A tyrosine on one helix of the target, a phage protein from Absicoccus, sits at the heart of this binding site, among nonpolar side chains and near a polar loop. Its partner is a 77-residue helical minibinder. Every structure and every effect on binding described here comes from computation, not experiment.

Target sequence: MNTMQLEINGKEYTFKASIAFMRDLNKKVKEKANDRDVDVGMIYSLAGVIDRDIEALIDVLYAMNINFTPRIKKETLESYIEDCEDIDGLFDEVTDFLSKANVSKAKMKQLMDAIKKNQKGTK

Starting binder: MSREARFLTIFSVLMGQYAEKADPETQEKMEKITEEAARKFAERYRDDEDELRFFREIFRELAEELEEVLEEERRRR

Predicted structure:
């Protein structure tokens, strides 16, 4: 079982990179290529997490909790992130989790490979 | 990352989902179109706009250009 947990305000919340998570992120942008759905919203949000974008982190965590009880309120998640003592550690934990999860690991690898390629071009 | 670098990364990965097997000439055109989309985003996006909405607009334009170049390749074969 590929889940992660966070304790927020004394409650334990469960997160999973599930198919529901994937669908939720892709609801933002529905596009097709060659009569197939394109994972535009997911790629956009995952890239944001890799780049330490706070709004992307909120969106990803919120979507990962979507089918779990307790269901976190977005405002509670936002406050938790604002007050987080080790925000870099939280990003690292989420990035590592997404890199191992079946629905996201290929896209995380593609994004990280693209970043490395683009960075080599600037030096 | 800079905004241009972030969106170049995003658009490059999305370009891969549009391309099946493209010949080298077509791949070069697609890469240039993709680089321009990232530059366009960075030059035109303002911080008081909805970033996701603006991304959607630019990506739609990119997707149309990529499909056109892929269709041109098919006609050359």
């Amino acid at each position: 079982m590929n889940t992660m947990q966070l304790e927020i305000n004394g409650k334990e919340y469960t997160f999973k990179a599930s198919i529901a998570f994937m669908r939720d992120l892709n609801k933002k942008v529905k596009e097709k290529a060659n009569d197939r759905d394109v994972d535009v919203g997911m790629i956009y949000s995952l890239a944001g997490v890799i780049d330490r974008d706070i709004e992307a982190l909120i969106d990803v965590l919120y979507a990962m909790n979507i089918n779990f009880t307790p269901r976190i309120k977005k405002e509670t998640l936002e406050s938790y992130i604002e007050d987080c003592e080790d925000i870099d550690g939280l990003f690292d934990e989420v990035t590592d989790f997404l890199s191992k999860a079946n629905v996201s690991k290929a896209k995380m690898k593609q994004l990280m490979d693209a970043i490395k390629k683009n960075q080599k071009g600037t030096k | 990352m800079s905004r241009e670098a972030r969106f170049l990364t995003i658009f490059s990965v999305l370009m891969g989902q549009y391309a099946e097997k493209a010949d080298p000439e077509t791949q070069e055109k697609m890469e240039k179109i993709t680089e321009e989309a990232a530059r366009k985003f960075a030059e035109r996006y303002r911080d008081d706009e909805d970033e996701l909405r603006f991304f959607r607009e630019i990506f739609r334009e990119l997707a149309e250009e990529l499909e056109e170049v892929l269709e041109e390749e098919r006609r050359r074969r």

That tyrosine is the target's Tyr44, and the binder's first and third helices both lie against it. Each step makes substitutions in the binder and compares the variant with the running best, initially the starting design.

Step 1. Is predicted binding preserved, improved, or reduced following F59Y?

Result: Improved, and Tyr59 is carried forward. On binder helix 3, Phe59 touches the target's Glu31 and Val40; tyrosine keeps Val40 and trades Glu31 for Ala33. A ring with a polar tip may suit this border between nonpolar surface and loop.

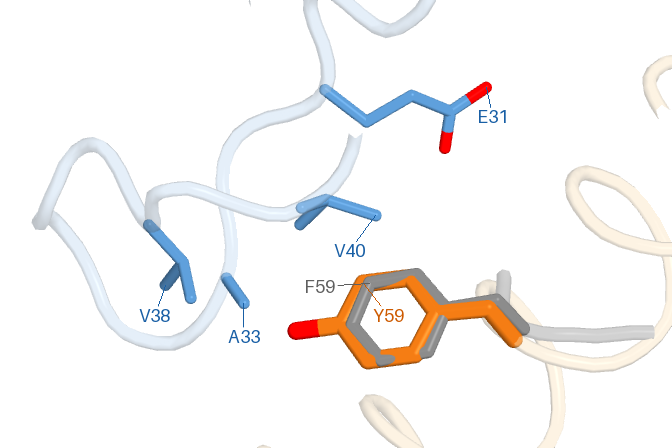
F59Y beside the target's Glu31, Ala33, Val38 and Val40, with the old side chain gray, the new one orange and target residues blue. These views use one predicted model apiece and draw its polar contacts as dashes; the text follows the consensus of the predictions, so the two can differ.

Step 2. Does R60E improve complementarity with the target?

Result: No, predicted binding worsens. Arg60 on helix 3 has no stable partner, whereas glutamate lands near the target's Asp37 and probably repels it. The binder's Arg56 also loses its hydrogen bond to the backbone of target Lys28.

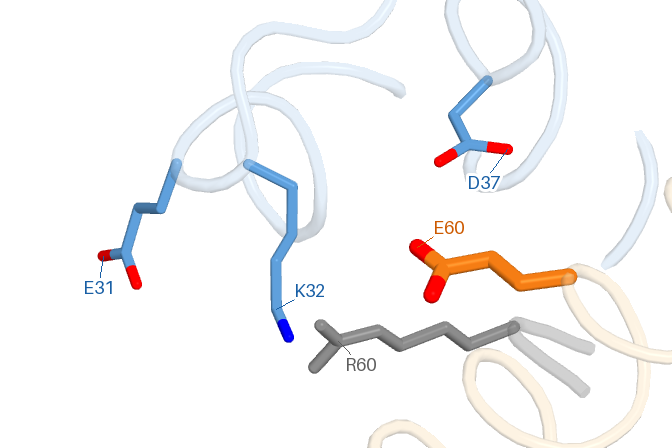
R60E with the target's Glu31, Lys32 and Asp37.

Step 3. Does Q17E weaken predicted binding?

Result: Yes, greatly. Gln17 on helix 1 only grazes the target's Arg36 and Ile43, and glutamate finds no lasting contact. The binder shifts, and its Leu14 leaves the target's Val40 and Ile43. A charge may be poorly tolerated so near this nonpolar patch.

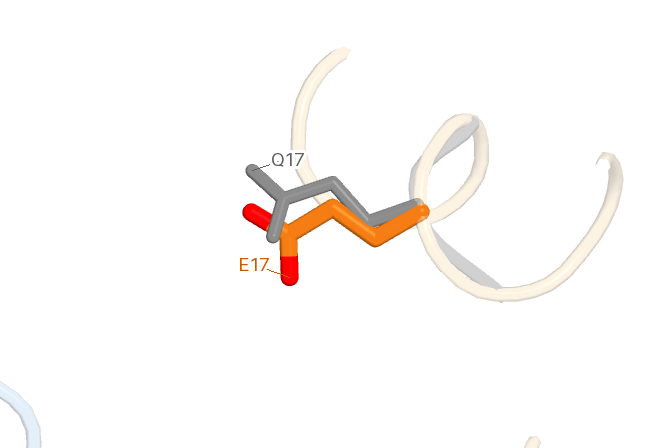
Q17E, with the old binder laid onto the new pose and no target residue near enough to draw.

Step 4. Is predicted binding preserved, improved, or reduced following E31D/E67R?

Result: Reduced. On binder helix 2, either acid at position 31 just brushes the target's Lys117. On helix 3, arginine gives up Glu67's light touch on target Asn34. The binder's Arg60 gains a salt bridge to the target's Glu31, but Arg56 loses its backbone hydrogen bond. Neither substitution can be blamed individually.

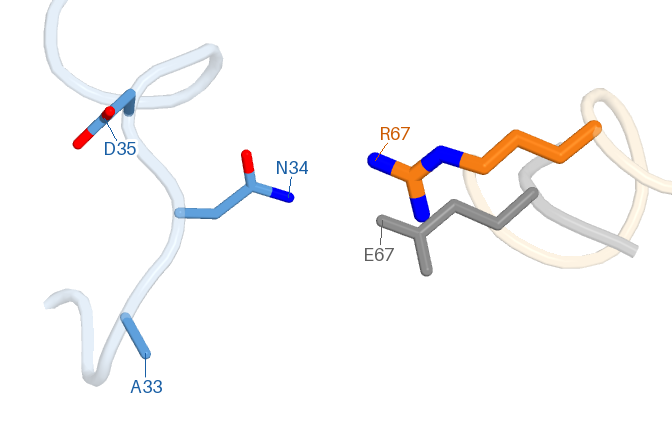
E67R with the target's Ala33, Asn34 and Asp35.

Step 5. Does L14I/D48E improve complementarity at the interface?

Result: Yes, predicted binding improves, and both substitutions stay. On helix 1, Leu14 touches the target's Val40 and Ile43, and isoleucine keeps only Val40. Position 48, in a binder loop, has no regular partner either way. The benefit may lie elsewhere: binder Gln17 meets target Val38, Phe55 reaches target Val29, and Tyr18 hydrogen-bonds to target Asn34. The credit belongs to the pair.

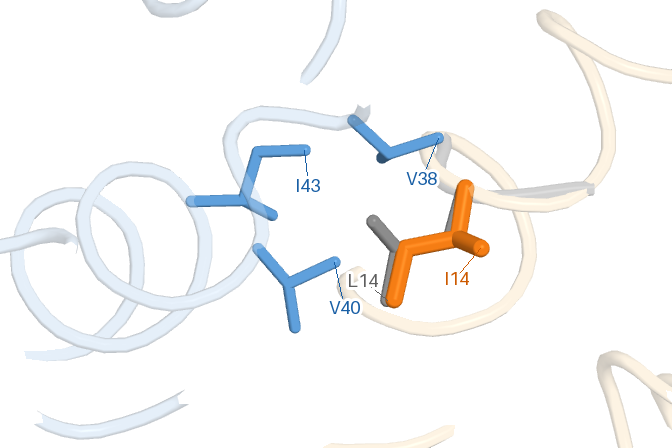
L14I with the target's Val38, Val40 and Ile43.

Step 6. Does Y59M/E67H weaken predicted binding?

Result: Yes, it does. Tyr59 now spans the target's Val29, Glu31 and Val40, and the slimmer methionine misses Val29. Histidine forfeits the salt bridge Glu67 has formed with target Arg36, merely skimming Asn34. The binder's Tyr18 also loses its hold on Asn34. Either substitution could be responsible.

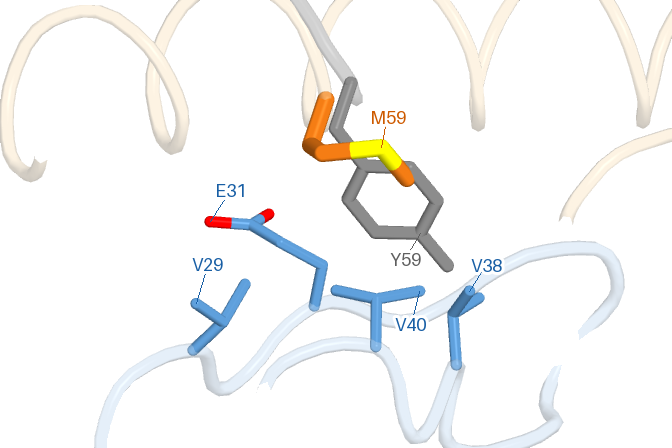
Y59M with the target's Val29, Glu31, Val38 and Val40.

Step 7. Is predicted binding preserved, improved, or reduced following I10M?

Result: Sharply reduced. Both side chains reach from helix 1 to the target's Ile43, Tyr44 and Ala47, and the only loss is between binder Phe55 and target Val29. The contacts do not explain so large a drop; perhaps compact, branched isoleucine fits better than flexible methionine.

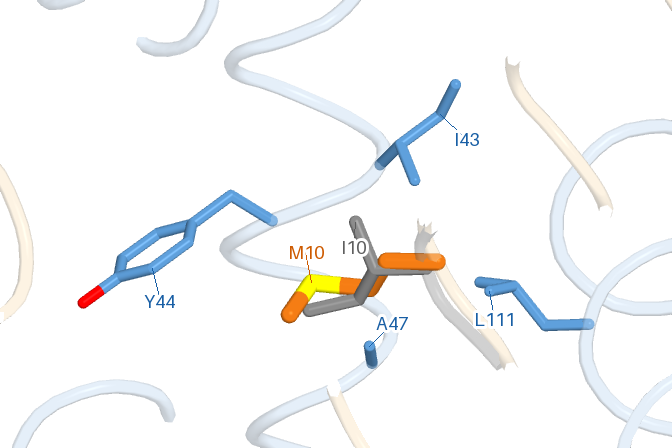
I10M with the target's Ile43, Tyr44, Ala47 and Leu111.

Step 8. Does M30L improve complementarity with the target?

Result: Yes, predicted binding improves, and Leu30 joins the running best. Neither residue at this helix 2 position holds on to the target, so the effect is presumably indirect, through the binder's own packing. Its Ile14 gains target Ile43, and its Tyr18 settles against target Ala33, moving its hydrogen bond from Asn34 to the Ala33 backbone. Binder Glu67 loses its salt bridge with target Arg36.

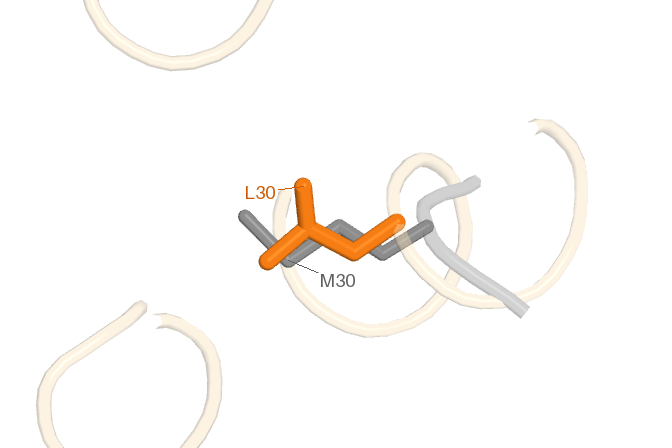
M30L, with no target residue near enough to draw.

Step 9. Does E51V/E67N weaken predicted binding?

Result: Yes, severely. Valine removes Glu51 of helix 3 from beside the target's like-charged Asp53, but also removes its hydrogen bond to target Tyr44. Glu67 now hydrogen-bonds to both side chain and backbone of target Asn34; asparagine keeps only the backbone bond and touches Ala33. Binder Phe7 also leaves Tyr44. The lost bonds plausibly outweigh any relief from repulsion, though their shares are unknown.

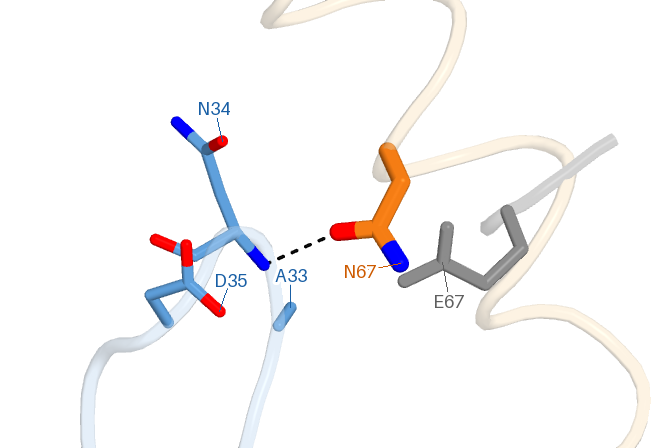
E67N with the target's Ala33, Asn34 and Asp35.

Step 10. Is predicted binding preserved, improved, or reduced following L52E/F55M?

Result: Greatly reduced. On helix 3, Leu52 rests against the target's Lys28 and Tyr44, while Phe55 covers its Val29, Val40 and Tyr44. Each replacement keeps only Tyr44. Adding a charge while removing a broad ring probably leaves this nonpolar surface poorly covered.

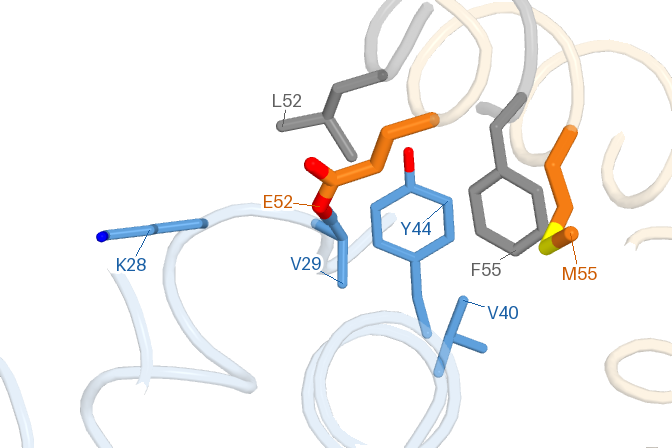
L52E/F55M with the target's Lys28, Val29, Val40 and Tyr44.

Step 11. Does V13H/A63W improve complementarity at the interface?

Result: No, predicted binding is far worse, and the complex cannot be modelled reliably. Val13 on helix 1 nestles among the target's Ile43, Gln110 and Leu111, and Ala63 on helix 3 meets its Ala33. Both replacements are bulkier, so crowding at either site is a plausible cause.

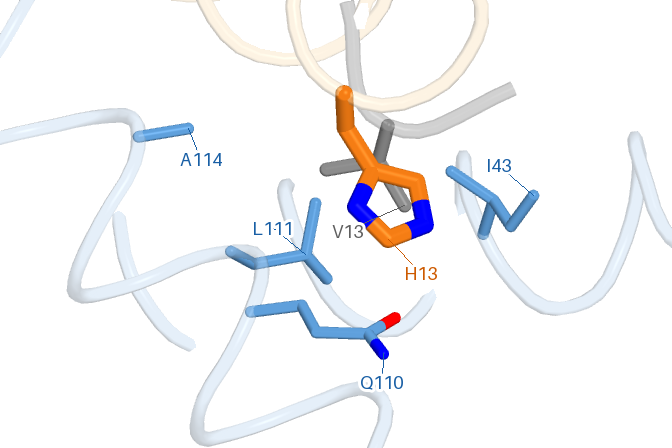
V13H with the target's Ile43, Gln110, Leu111 and Ala114.

Step 12. Does Y18S weaken predicted binding?

Result: Yes, by a wide margin. Tyr18 on helix 1 lies against the target's Ala33 and Arg36 and hydrogen-bonds to the Ala33 backbone. Serine keeps a hydroxyl but seems too short to use it, scarcely reaching Arg36. New polar contacts elsewhere, including one from binder Tyr59 to target Asp37, do not compensate.

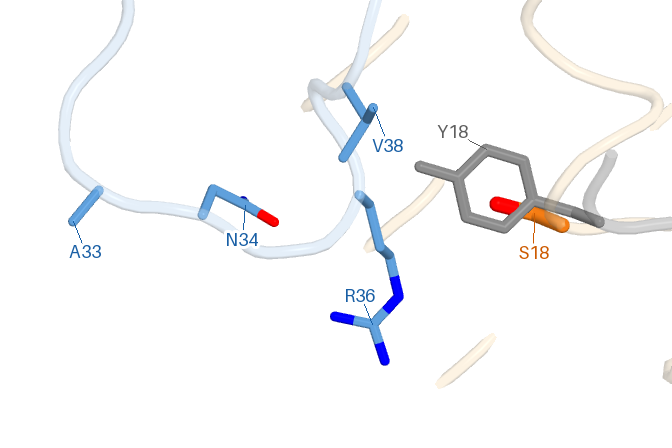
Y18S with the target's Ala33, Asn34, Arg36 and Val38.

Step 13. Is predicted binding preserved, improved, or reduced following R56Y?

Result: Strongly reduced. Arg56 on helix 3 touches the target's Val29 and forms a salt bridge with its Glu31. Tyrosine contacts Lys28 and Val29 but cannot pair charges, and binder Tyr18 comes away from target Ala33. The salt bridge may help hold the target's loop in place.

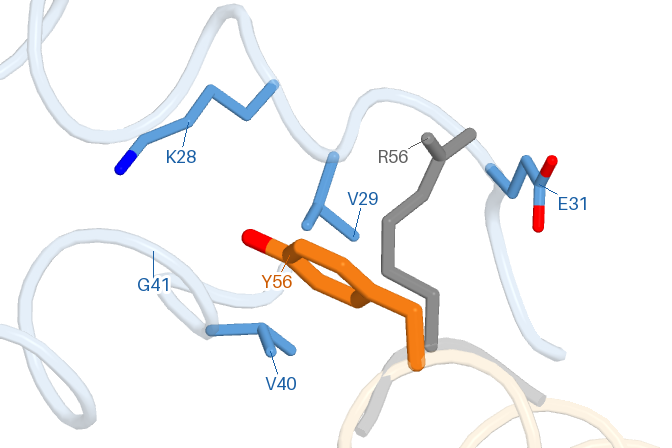
R56Y with the target's Lys28, Val29, Glu31, Val40 and Gly41.

Step 14. Does L66D improve complementarity with the target?

Result: No, predicted binding is much worse, and no dependable bound arrangement emerges. Leu66 on helix 3 leans on the target's Ala33. Aspartate is short, charged and a poor helix former, so it may upset both that contact and the binder's fold.

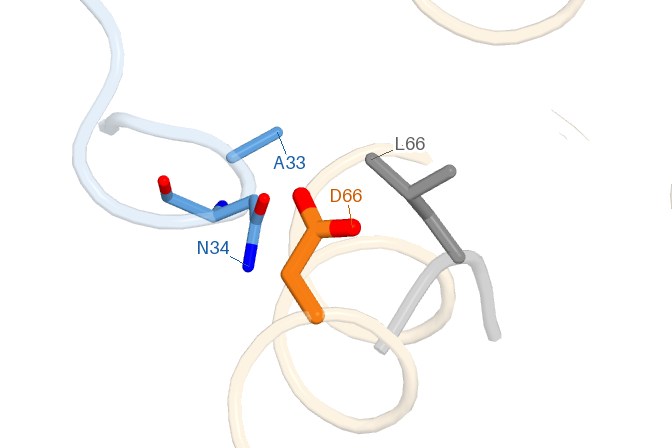
L66D, laid onto the earlier design's pose, with the target's Ala33 and Asn34.

Step 15. Does F7P/Y18F weaken predicted binding?

Result: Yes, substantially. Proline abandons Phe7's contact with the target's Tyr44 and may distort helix 1, whose Leu8 and Thr9 lose target Asn118 and Leu111, respectively. Phe18 still touches the target's Ala33 and Arg36 but lacks the hydroxyl for the backbone bond. The two effects cannot be separated.

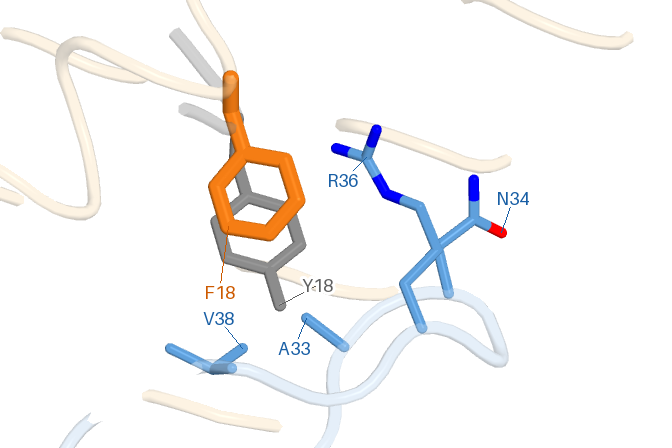
Y18F with the target's Ala33, Asn34, Arg36 and Val38.

Step 16. Is predicted binding preserved, improved, or reduced following I14L/E67T?

Result: Reduced. Leucine keeps Ile14's contacts with the target's Val40 and Ile43, while the short threonine loses Glu67's hydrogen bonds to target Asn34. Binder Tyr59 and Leu66 also lose target Val29 and Ala33, respectively. Position 67 is the likelier cause, but it is not tested alone.

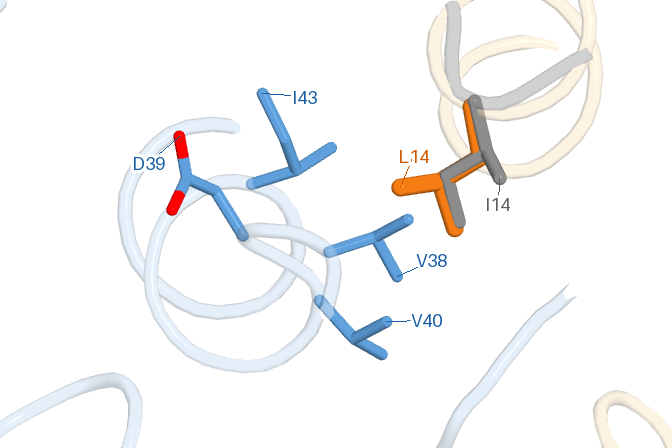
I14L with the target's Val38, Asp39, Val40 and Ile43.

Step 17. Does L52M improve complementarity at the interface?

Result: No, predicted binding is essentially unchanged, and Leu52 stays. Methionine retains leucine's contacts with the target's Lys28 and Tyr44 and adds Val29. This position appears to accept either nonpolar chain.

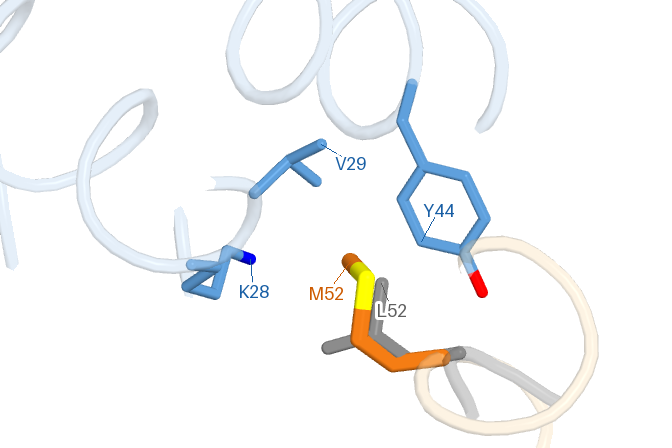
L52M with the target's Lys28, Val29 and Tyr44.

The best design overall comes from step 8. It carries L14I/M30L/D48E/F59Y and is predicted to bind far better than the start, with a confidently modelled interface.

Final binder: MSREARFLTIFSVIMGQYAEKADPETQEKLEKITEEAARKFAERYRDEEDELRFFREIYRELAEELEEVLEEERRRR

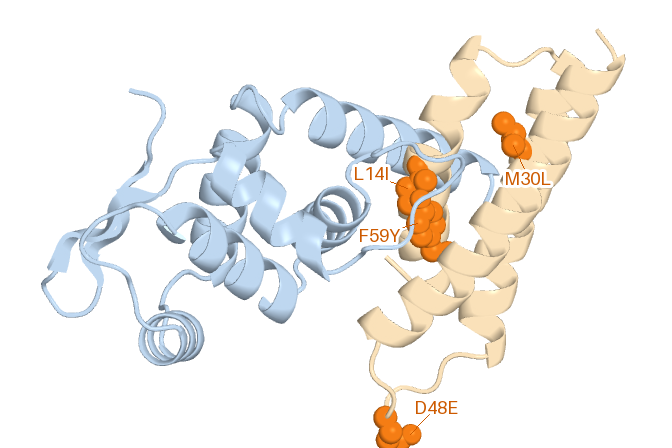
The final complex, with the target pale blue, the binder pale orange and side chains that differ from the start as orange spheres.

The predictions favor nonpolar cover over the target's Val29, Val40, Ile43 and Tyr44. The binder supplies it with branched residues at 10, 13 and 14, aromatic rings at 7, 55 and 59, and leucine or methionine at 52, while its Glu51 hydrogen-bonds to the target's tyrosine. For the target's loop, the favored arrangement has binder Tyr18 bonded to the Ala33 backbone, Ala63 and Leu66 against Ala33, arginines at 56 and 60 paired with Glu31, and Glu67 reaching Asn34. Leucine at binder position 30 appears to help from behind the interface.

The predictions argue against acids at binder positions 17, 60 and 66, methionine at 10, serine at 18 and tyrosine at 56. Less certainly, since the evidence comes from paired substitutions, they discourage bulk at 13 and 63, proline in helix 1, charge at 52, and replacing Glu51, Phe55 or Glu67.